# Fitting a minibinder to an ERCC4 domain

A surface that mixes oily side chains with polar groups poses a chemical problem: covering it sheds water, but buried polar atoms need new partners. Here that surface belongs to an ERCC4 domain-containing protein from a viral metagenome, and the binder is a 63-residue, three-helix miniprotein. All structures and outcomes are computed, not measured.

Target: MPDIVYRGLKTGDYSIDGFEDRITVERKSLPDLFGSCGIYRDRFEAEFERMLSFEYAALVIEADLHTIIKAPPEYSAMNPKAVFHTLISWSMKYHVYIWACPNRIFAEKTCYYLFEFFMEHEKKGLHI

Starting binder: QGFSEEELAEMREEVKSPEFRAAARESVEQYAQLLIADGASEESAQQYIRDTLRWALSPDFNQ

Predicted complex (target, then binder):
Amino acid sequence: MPDIVYRGLKTGDYSIDGFEDRITVERKSLPDLFGSCGIYRDRFEAEFERMLSFEYAALVIEADLHTIIKAPPEYSAMNPKAVFHTLISWSMKYHVYIWACPNRIFAEKTCYYLFEFFMEHEKKGLHI
Amino acid sequence: QGFSEEELAEMREEVKSPEFRAAARESVEQYAQLLIADGASEESAQQYIRDTLRWALSPDFNQ
Repeated sequence: MPDIVYRGLKTGDYSIDGFEDRITVERKSLPDLFGSCGIYRDRFEAEFERMLSFEYAALVIEADLHTIIKAPPEYSAMNPKAVFHTLISWSMKYHVYIWACPNRIFAEKTCYYLFEFFMEHEKKGLHI
Repeated sequence: QGFSEEELAEMREEVKSPEFRAAARESVEQYAQLLIADGASEESAQQYIRDTLRWALSPDFNQ
């Protein structure tokens, strides 16, 4: 079982102890996603720039694409189409893998799932 | 947010379920359809799915 780290990280919200520069996961609520695509864009893109050196970097969203369209955060200046175009830009430019999860609990399980499989691959010594 | 040992054990079992794995794959595939709608080729979208599921997830999702 990997020792998940969620404090003191320079890049991302979660990683594995001893692997903080090799795998990372950024977790975003629906409002945080819209803020990151808009007012906080420069700051978040700087974080993605650092993720380019990672073996795997994922953006795990606590809403699926259907929810992004039908129930955007109230008072957000960003529309869902602009959010989708931004996500596509980020995935192509920064190689961040997008996980649009139906809810917060599923997003937490996805984070754990990614880390467990990373460690299984490391333990098997599988070569690239 | 820290997880207790009991919470970690529970999550470990939950992520092994066929239901969770199918839903996780569907999440990745839904985003890949957005890439296609934006103009990506079908091959590029399939490569994106493989890269997202990667070695960490590949044996379980390639069956």

Each mutant makes its swaps in the working design, the best binder so far, and is compared with it.

## Mutant 1

Q: Which way do tryptophan 55 to leucine and alanine 56 to phenylalanine push binding?

A: Neither way; predicted binding stays put. The pose changes, however. These third-helix positions leave the target's aromatic patch around Phe117 for Ile69, Lys81 and Phe84. The swaps are dropped.

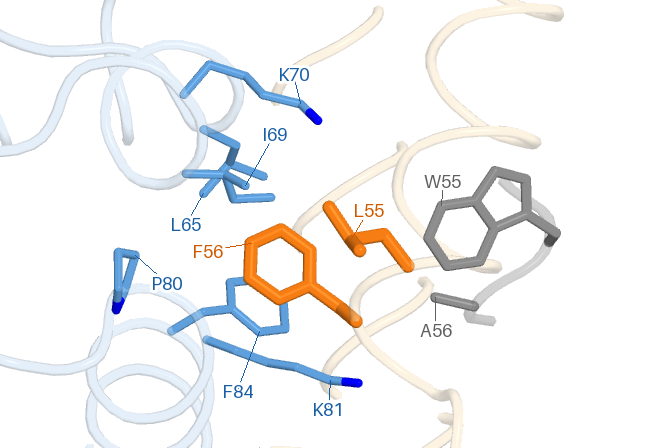
Leu55 and Phe56 near target Ile69, Lys81 and Phe84, with the old binder overlaid on the new pose (old side chains gray, new orange, target blue). Throughout, dashed lines are the polar contacts of just the one model drawn; a bond that most other predictions lack is treated as absent in the text.

## Mutant 2

Q: What is expected from lysine 16 to glutamate with alanine 23 to valine?

A: Likely comparable binding, again in a different pose. Position 16, in the first helix, has no steady contact either way. Second-helix position 23 trades target Phe106 for Ile88 and Met92. Neither swap is kept.

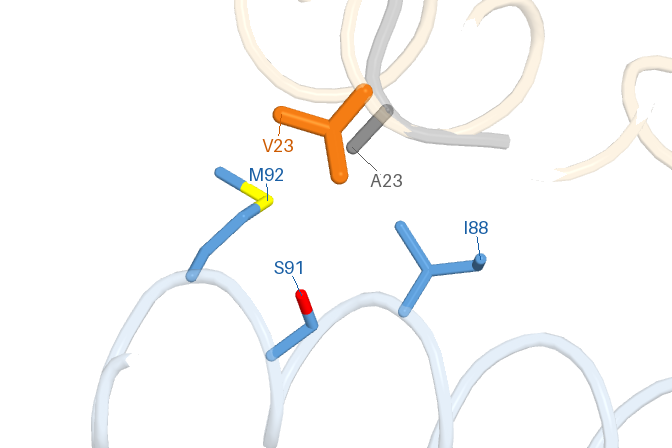
Alanine 23 to valine near target Ile88 and Met92, with the old binder overlaid on the new pose.

## Mutant 3

Q: Would methionine 11 to tyrosine with alanine 24 to tryptophan alter binding?

A: Yes, it is predicted to weaken, and both are rejected. Met11 lies against target Lys109 and Tyr112, while Ala24 grazes Trp99 and Phe106. The larger rings may crowd these surfaces, but no reliable pose emerges to check.

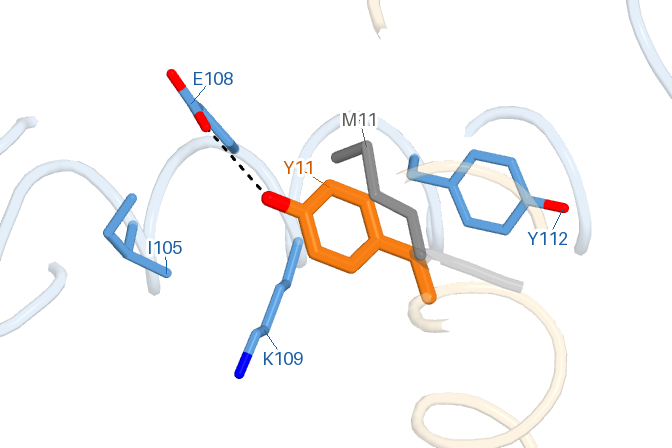
Methionine 11 to tyrosine beside target Lys109 and Tyr112.

## Mutant 4

Q: Does tyrosine 31 to phenylalanine reduce binding?

A: No, predicted binding increases, making this the working design. In the second helix, Tyr31 hydrogen-bonds to target Ser91 and the backbone of Leu87 and Ile88. Phenylalanine forfeits those bonds but packs against all three residues and Ile98. In this largely oily pocket, the hydroxyl's bonds probably do not repay the cost of taking it out of water.

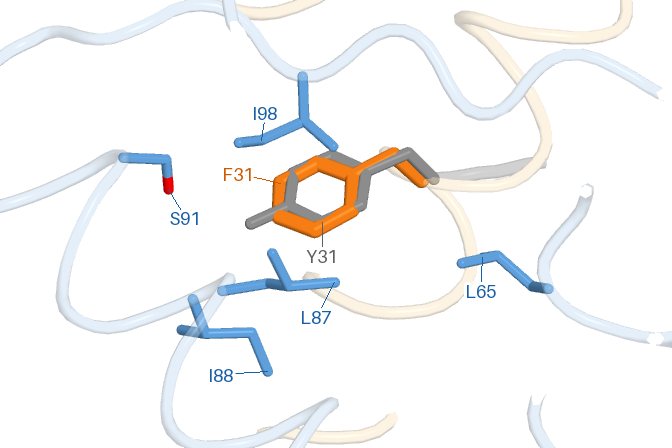
Tyrosine 31 to phenylalanine among target Leu87, Ile88, Ser91 and Ile98.

## Mutant 5

Q: With alanine 24 to glutamine and leucine 35 to methionine, is binding kept, gained or lost?

A: Some is likely lost, so both are discarded. Gln24 reaches target Trp99, and Met35 meets Ile88 as leucine does. Nearby, binder Phe31 loses target Ser91 and binder Leu34 loses Ile88. Other contacts form, but the second helix may sit less snugly.

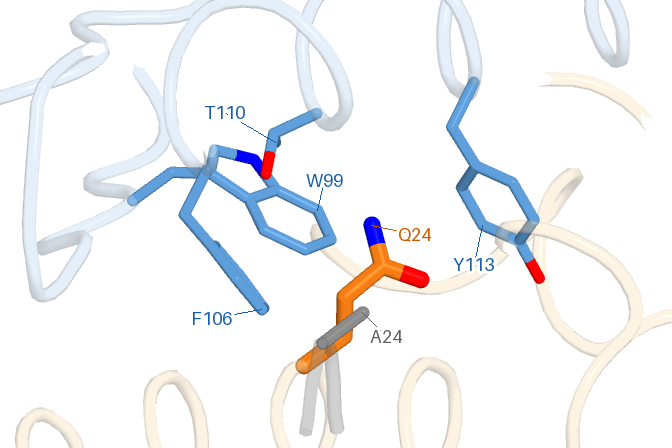
Alanine 24 to glutamine near target Trp99 and Phe106.

## Mutant 6

Q: Where do leucine 34 to tyrosine and arginine 54 to lysine send binding?

A: Sharply downward in the prediction, with no dependable pose; neither stays. Leu34 fits against target Leu65, Phe84 and Ile88, where tyrosine may be too bulky. Arg54 hydrogen-bonds to target Tyr97 and the Glu55 backbone, a bridge that lysine's smaller head might not span.

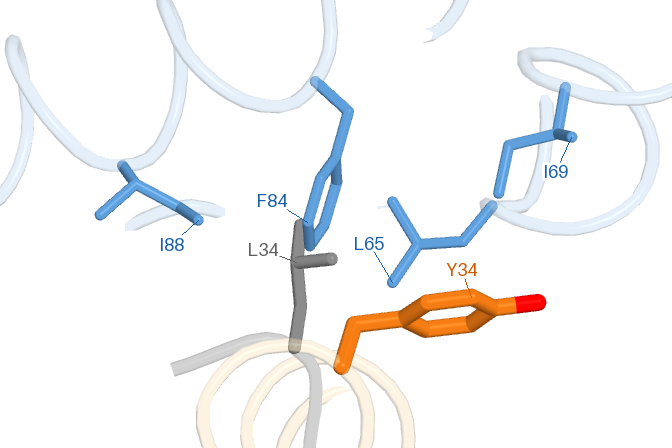
Leucine 34 to tyrosine near target Leu65, Phe84 and Ile88.

## Mutant 7

Q: What binding outcome is expected from leucine 35 to valine?

A: Likely severe impairment, so leucine remains. Both residues touch target Ile88, and the contacts hardly explain so large a loss. Valine is shorter and branches beside the backbone, which may loosen packing or destabilize the second helix.

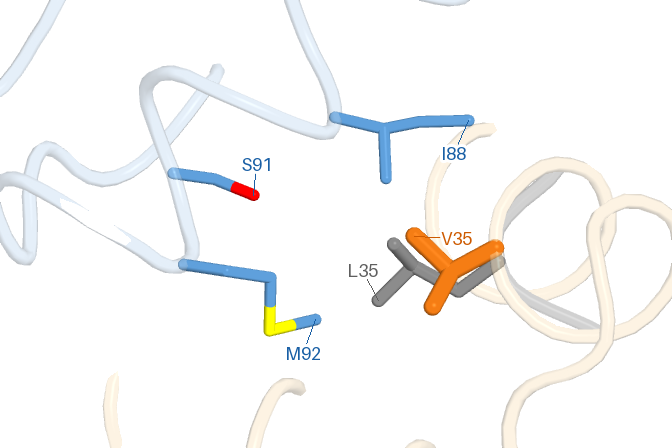
Leucine 35 to valine beside target Ile88.

## Mutant 8

Q: Would phenylalanine 20 to tryptophan with leucine 35 to valine make a difference?

A: Yes, modelled binding is far weaker and the pose uncertain, so both go. Phe20 normally rests on target Phe106, Lys109 and Tyr113. Val35 causes a large loss alone, leaving tryptophan's own effect unknown.

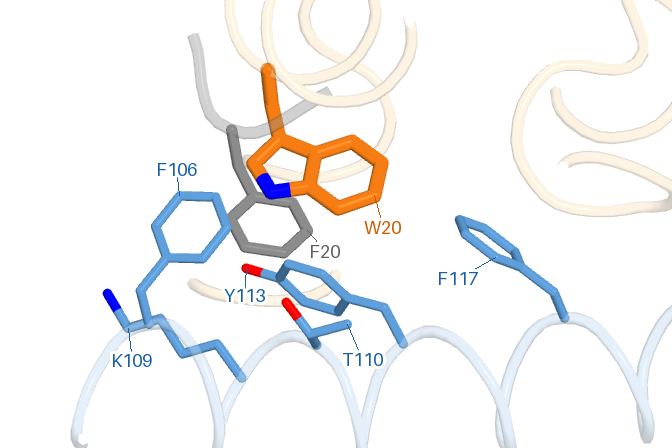
Phenylalanine 20 to tryptophan near target Phe106, Lys109 and Tyr113.

## Mutant 9

Q: Do glutamine 30 to leucine and leucine 53 to phenylalanine reduce binding?

A: No, predicted binding holds. Position 30 still only brushes target Leu65, and Phe53 takes over leucine's contact with target Trp99. There is apparently room for a ring, but the pair brings no benefit and is set aside.

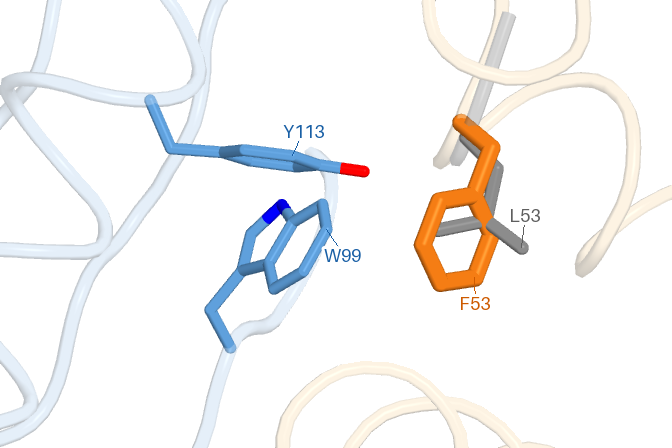
Leucine 53 to phenylalanine near target Trp99 and Tyr113.

## Mutant 10

Q: Should valine 28 to isoleucine with leucine 53 to isoleucine keep, gain or lose binding?

A: It is likely to lose a great deal, and the pair is rejected. The original residues press on target Trp99 from the second and third helices. No trustworthy pose remains, suggesting that shape matters here as well as oiliness.

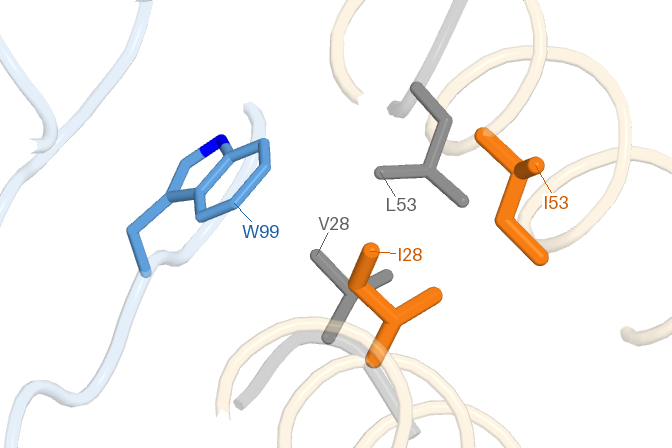
Valine 28 and leucine 53, each changed to isoleucine, beside target Trp99.

## Mutant 11

Q: In which direction do phenylalanine 20 to isoleucine and phenylalanine 31 to isoleucine move binding?

A: Steeply downward, by prediction; both rings stay. The pose shifts, with Ile20 leaving the target's Phe106 patch for Met92, and Ile31 leaving the Leu87 pocket for Leu65. Isoleucine may be unable to fill one or both sites.

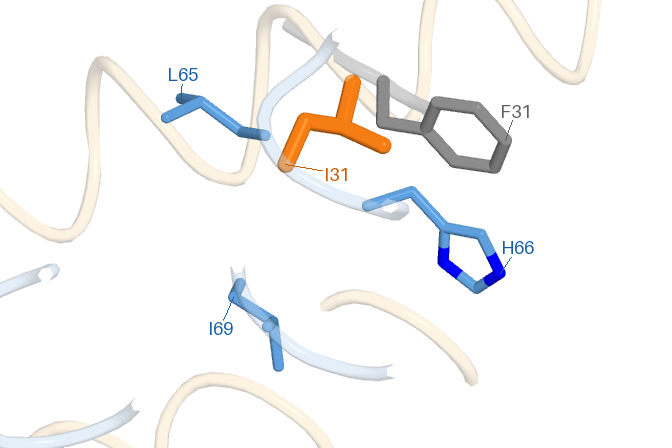
Phenylalanine 31 to isoleucine near target Leu65, with the old binder overlaid on the new pose.

## Mutant 12

Q: What is the forecast for threonine 52 to alanine with alanine 56 to glutamate?

A: Likely improved binding, and both enter the working design. Ala52 loses target Trp99 but retains Tyr97 and a backbone hydrogen bond to Tyr56. Glu56 adds a hydrogen bond to target Tyr113 and packing on Phe117. Binder Lys16 also gains salt bridges to target Glu116 and Glu120. Alanine's helix preference or glutamate's reach could be responsible.

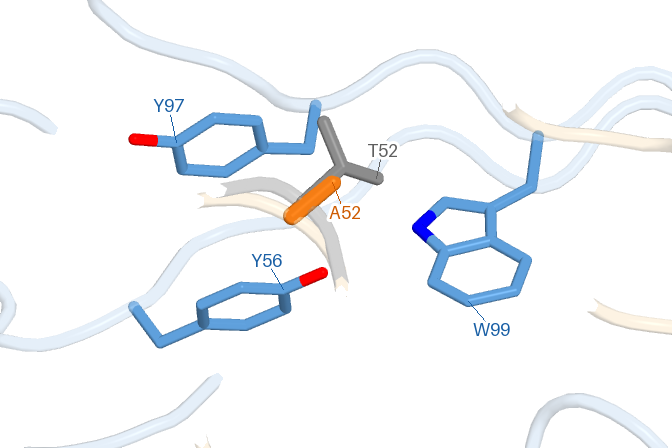
Threonine 52 to alanine near target Tyr56, Tyr97 and Trp99.

## Mutant 13

Q: Would aspartate 38 to histidine with phenylalanine 61 to methionine change binding?

A: No, the prediction is essentially unchanged, and neither is adopted. His38 touches target Ile88 as aspartate does. In the tail, Met61 largely gives up phenylalanine's packing on target Phe117 and Glu120, which may therefore contribute little.

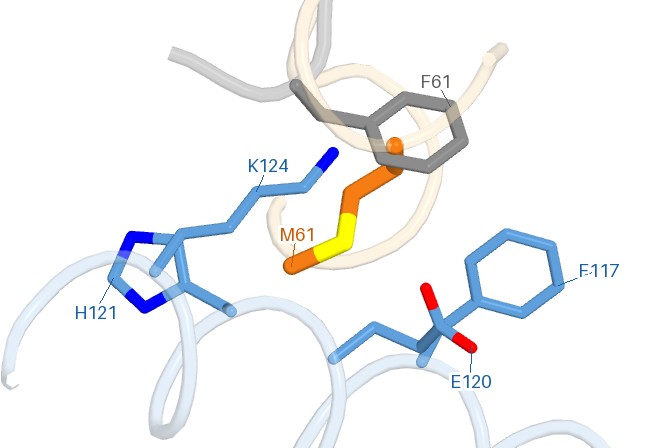
Phenylalanine 61 to methionine near target Phe117, Glu120 and Lys124.

## Mutant 14

Q: Do lysine 16 to tryptophan and tryptophan 55 to tyrosine reduce binding?

A: No, computed binding rises, and both are carried forward. Trp16 replaces lysine's salt bridges with a hydrogen bond to target Glu116 and packing across Glu116, Phe117 and Glu120. Binder Arg12 now pairs with Glu116. Tyr55 preserves contact with target Tyr56, Phe117, Phe118 and His121. Broader coverage may help, though neither swap is tested alone.

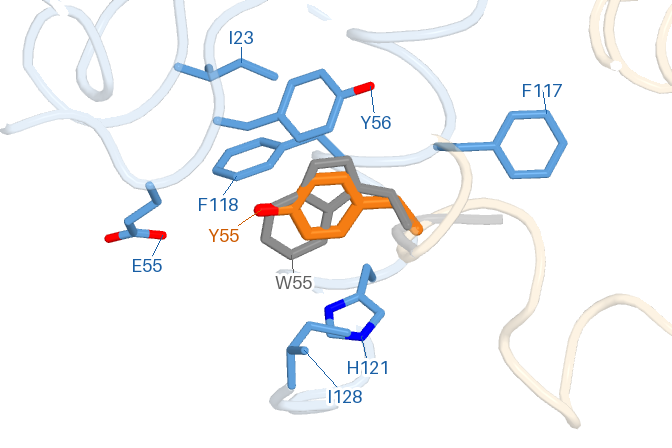
Tryptophan 55 to tyrosine among target Tyr56, Phe117, Phe118 and His121.

## Mutant 15

Q: Is valine 15 to lysine expected to keep, gain or lose binding?

A: It is likely to lose binding, so valine stays. Val15 nestles against target Tyr112, Tyr113 and Glu116, whereas lysine finds no lasting contact, and binder Arg12 loses its salt bridge. A flexible, charged chain seems ill-suited to covering these rings.

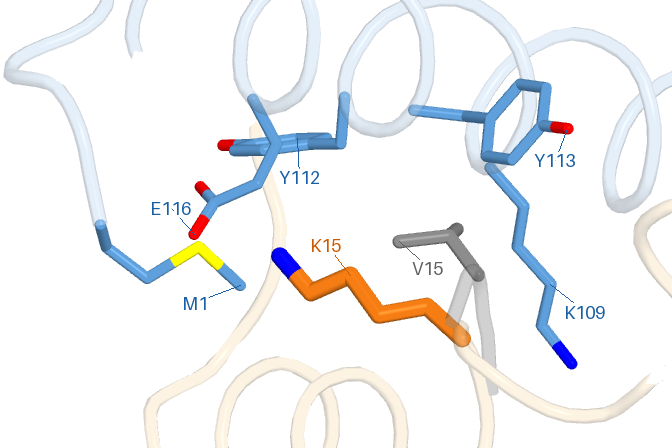
Valine 15 to lysine near target Tyr112, Tyr113 and Glu116.

## Mutant 16

Q: Which way does glycine 2 to proline push binding?

A: Predicted binding stays level, and glycine remains. Pro2 packs on target Tyr6, which glycine only skims, but binder Gln1 loses that contact. The terminal loop may simply exchange one for another.

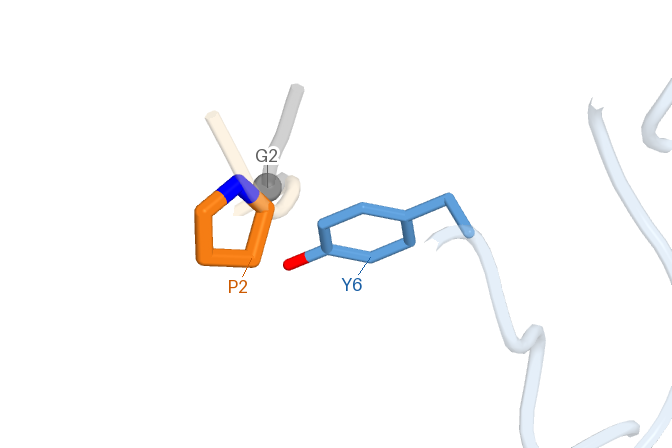
Glycine 2 to proline beside target Tyr6.

## What this target wants

The best design is mutant 14, carrying Trp16, Phe31, Ala52, Tyr55 and Glu56. Its interface is confidently modelled, and its predicted binding far exceeds the starting binder's.

Final binder: QGFSEEELAEMREEVWSPEFRAAARESVEQFAQLLIADGASEESAQQYIRDALRYELSPDFNQ

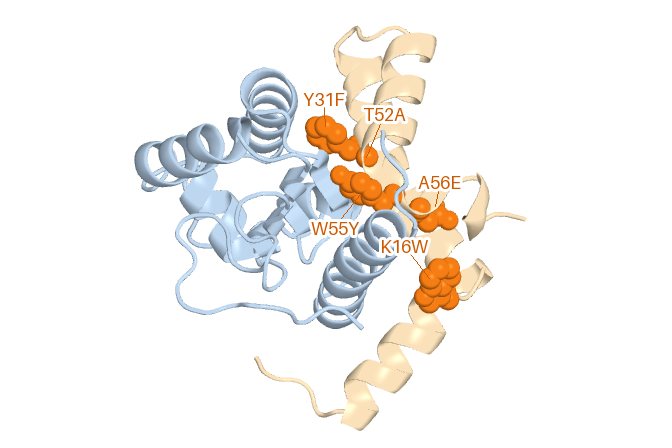
The final complex, with the target pale blue, the binder pale orange and changed side chains as orange spheres.

The predictions favor a well-fitted hydrophobic core: phenylalanine at binder position 31, leucine at 35 against target Ile88, and compact, nonpolar Val15 against the target's tyrosines. Paired swaps less directly support keeping Phe20, Val28, Leu34, Arg54 and leucine or phenylalanine at 53.

Around target Phe117, they favor aromatic Trp16 with Tyr55, and the long Glu56 together with small Ala52. Positions 2, 30, 38 and 61 appear more tolerant.

They argue against a hydroxyl at 31, valine at 35, lysine at 15, and large rings at 11 and 24 together. Even a swap that stays hydrophobic can be costly when its shape changes.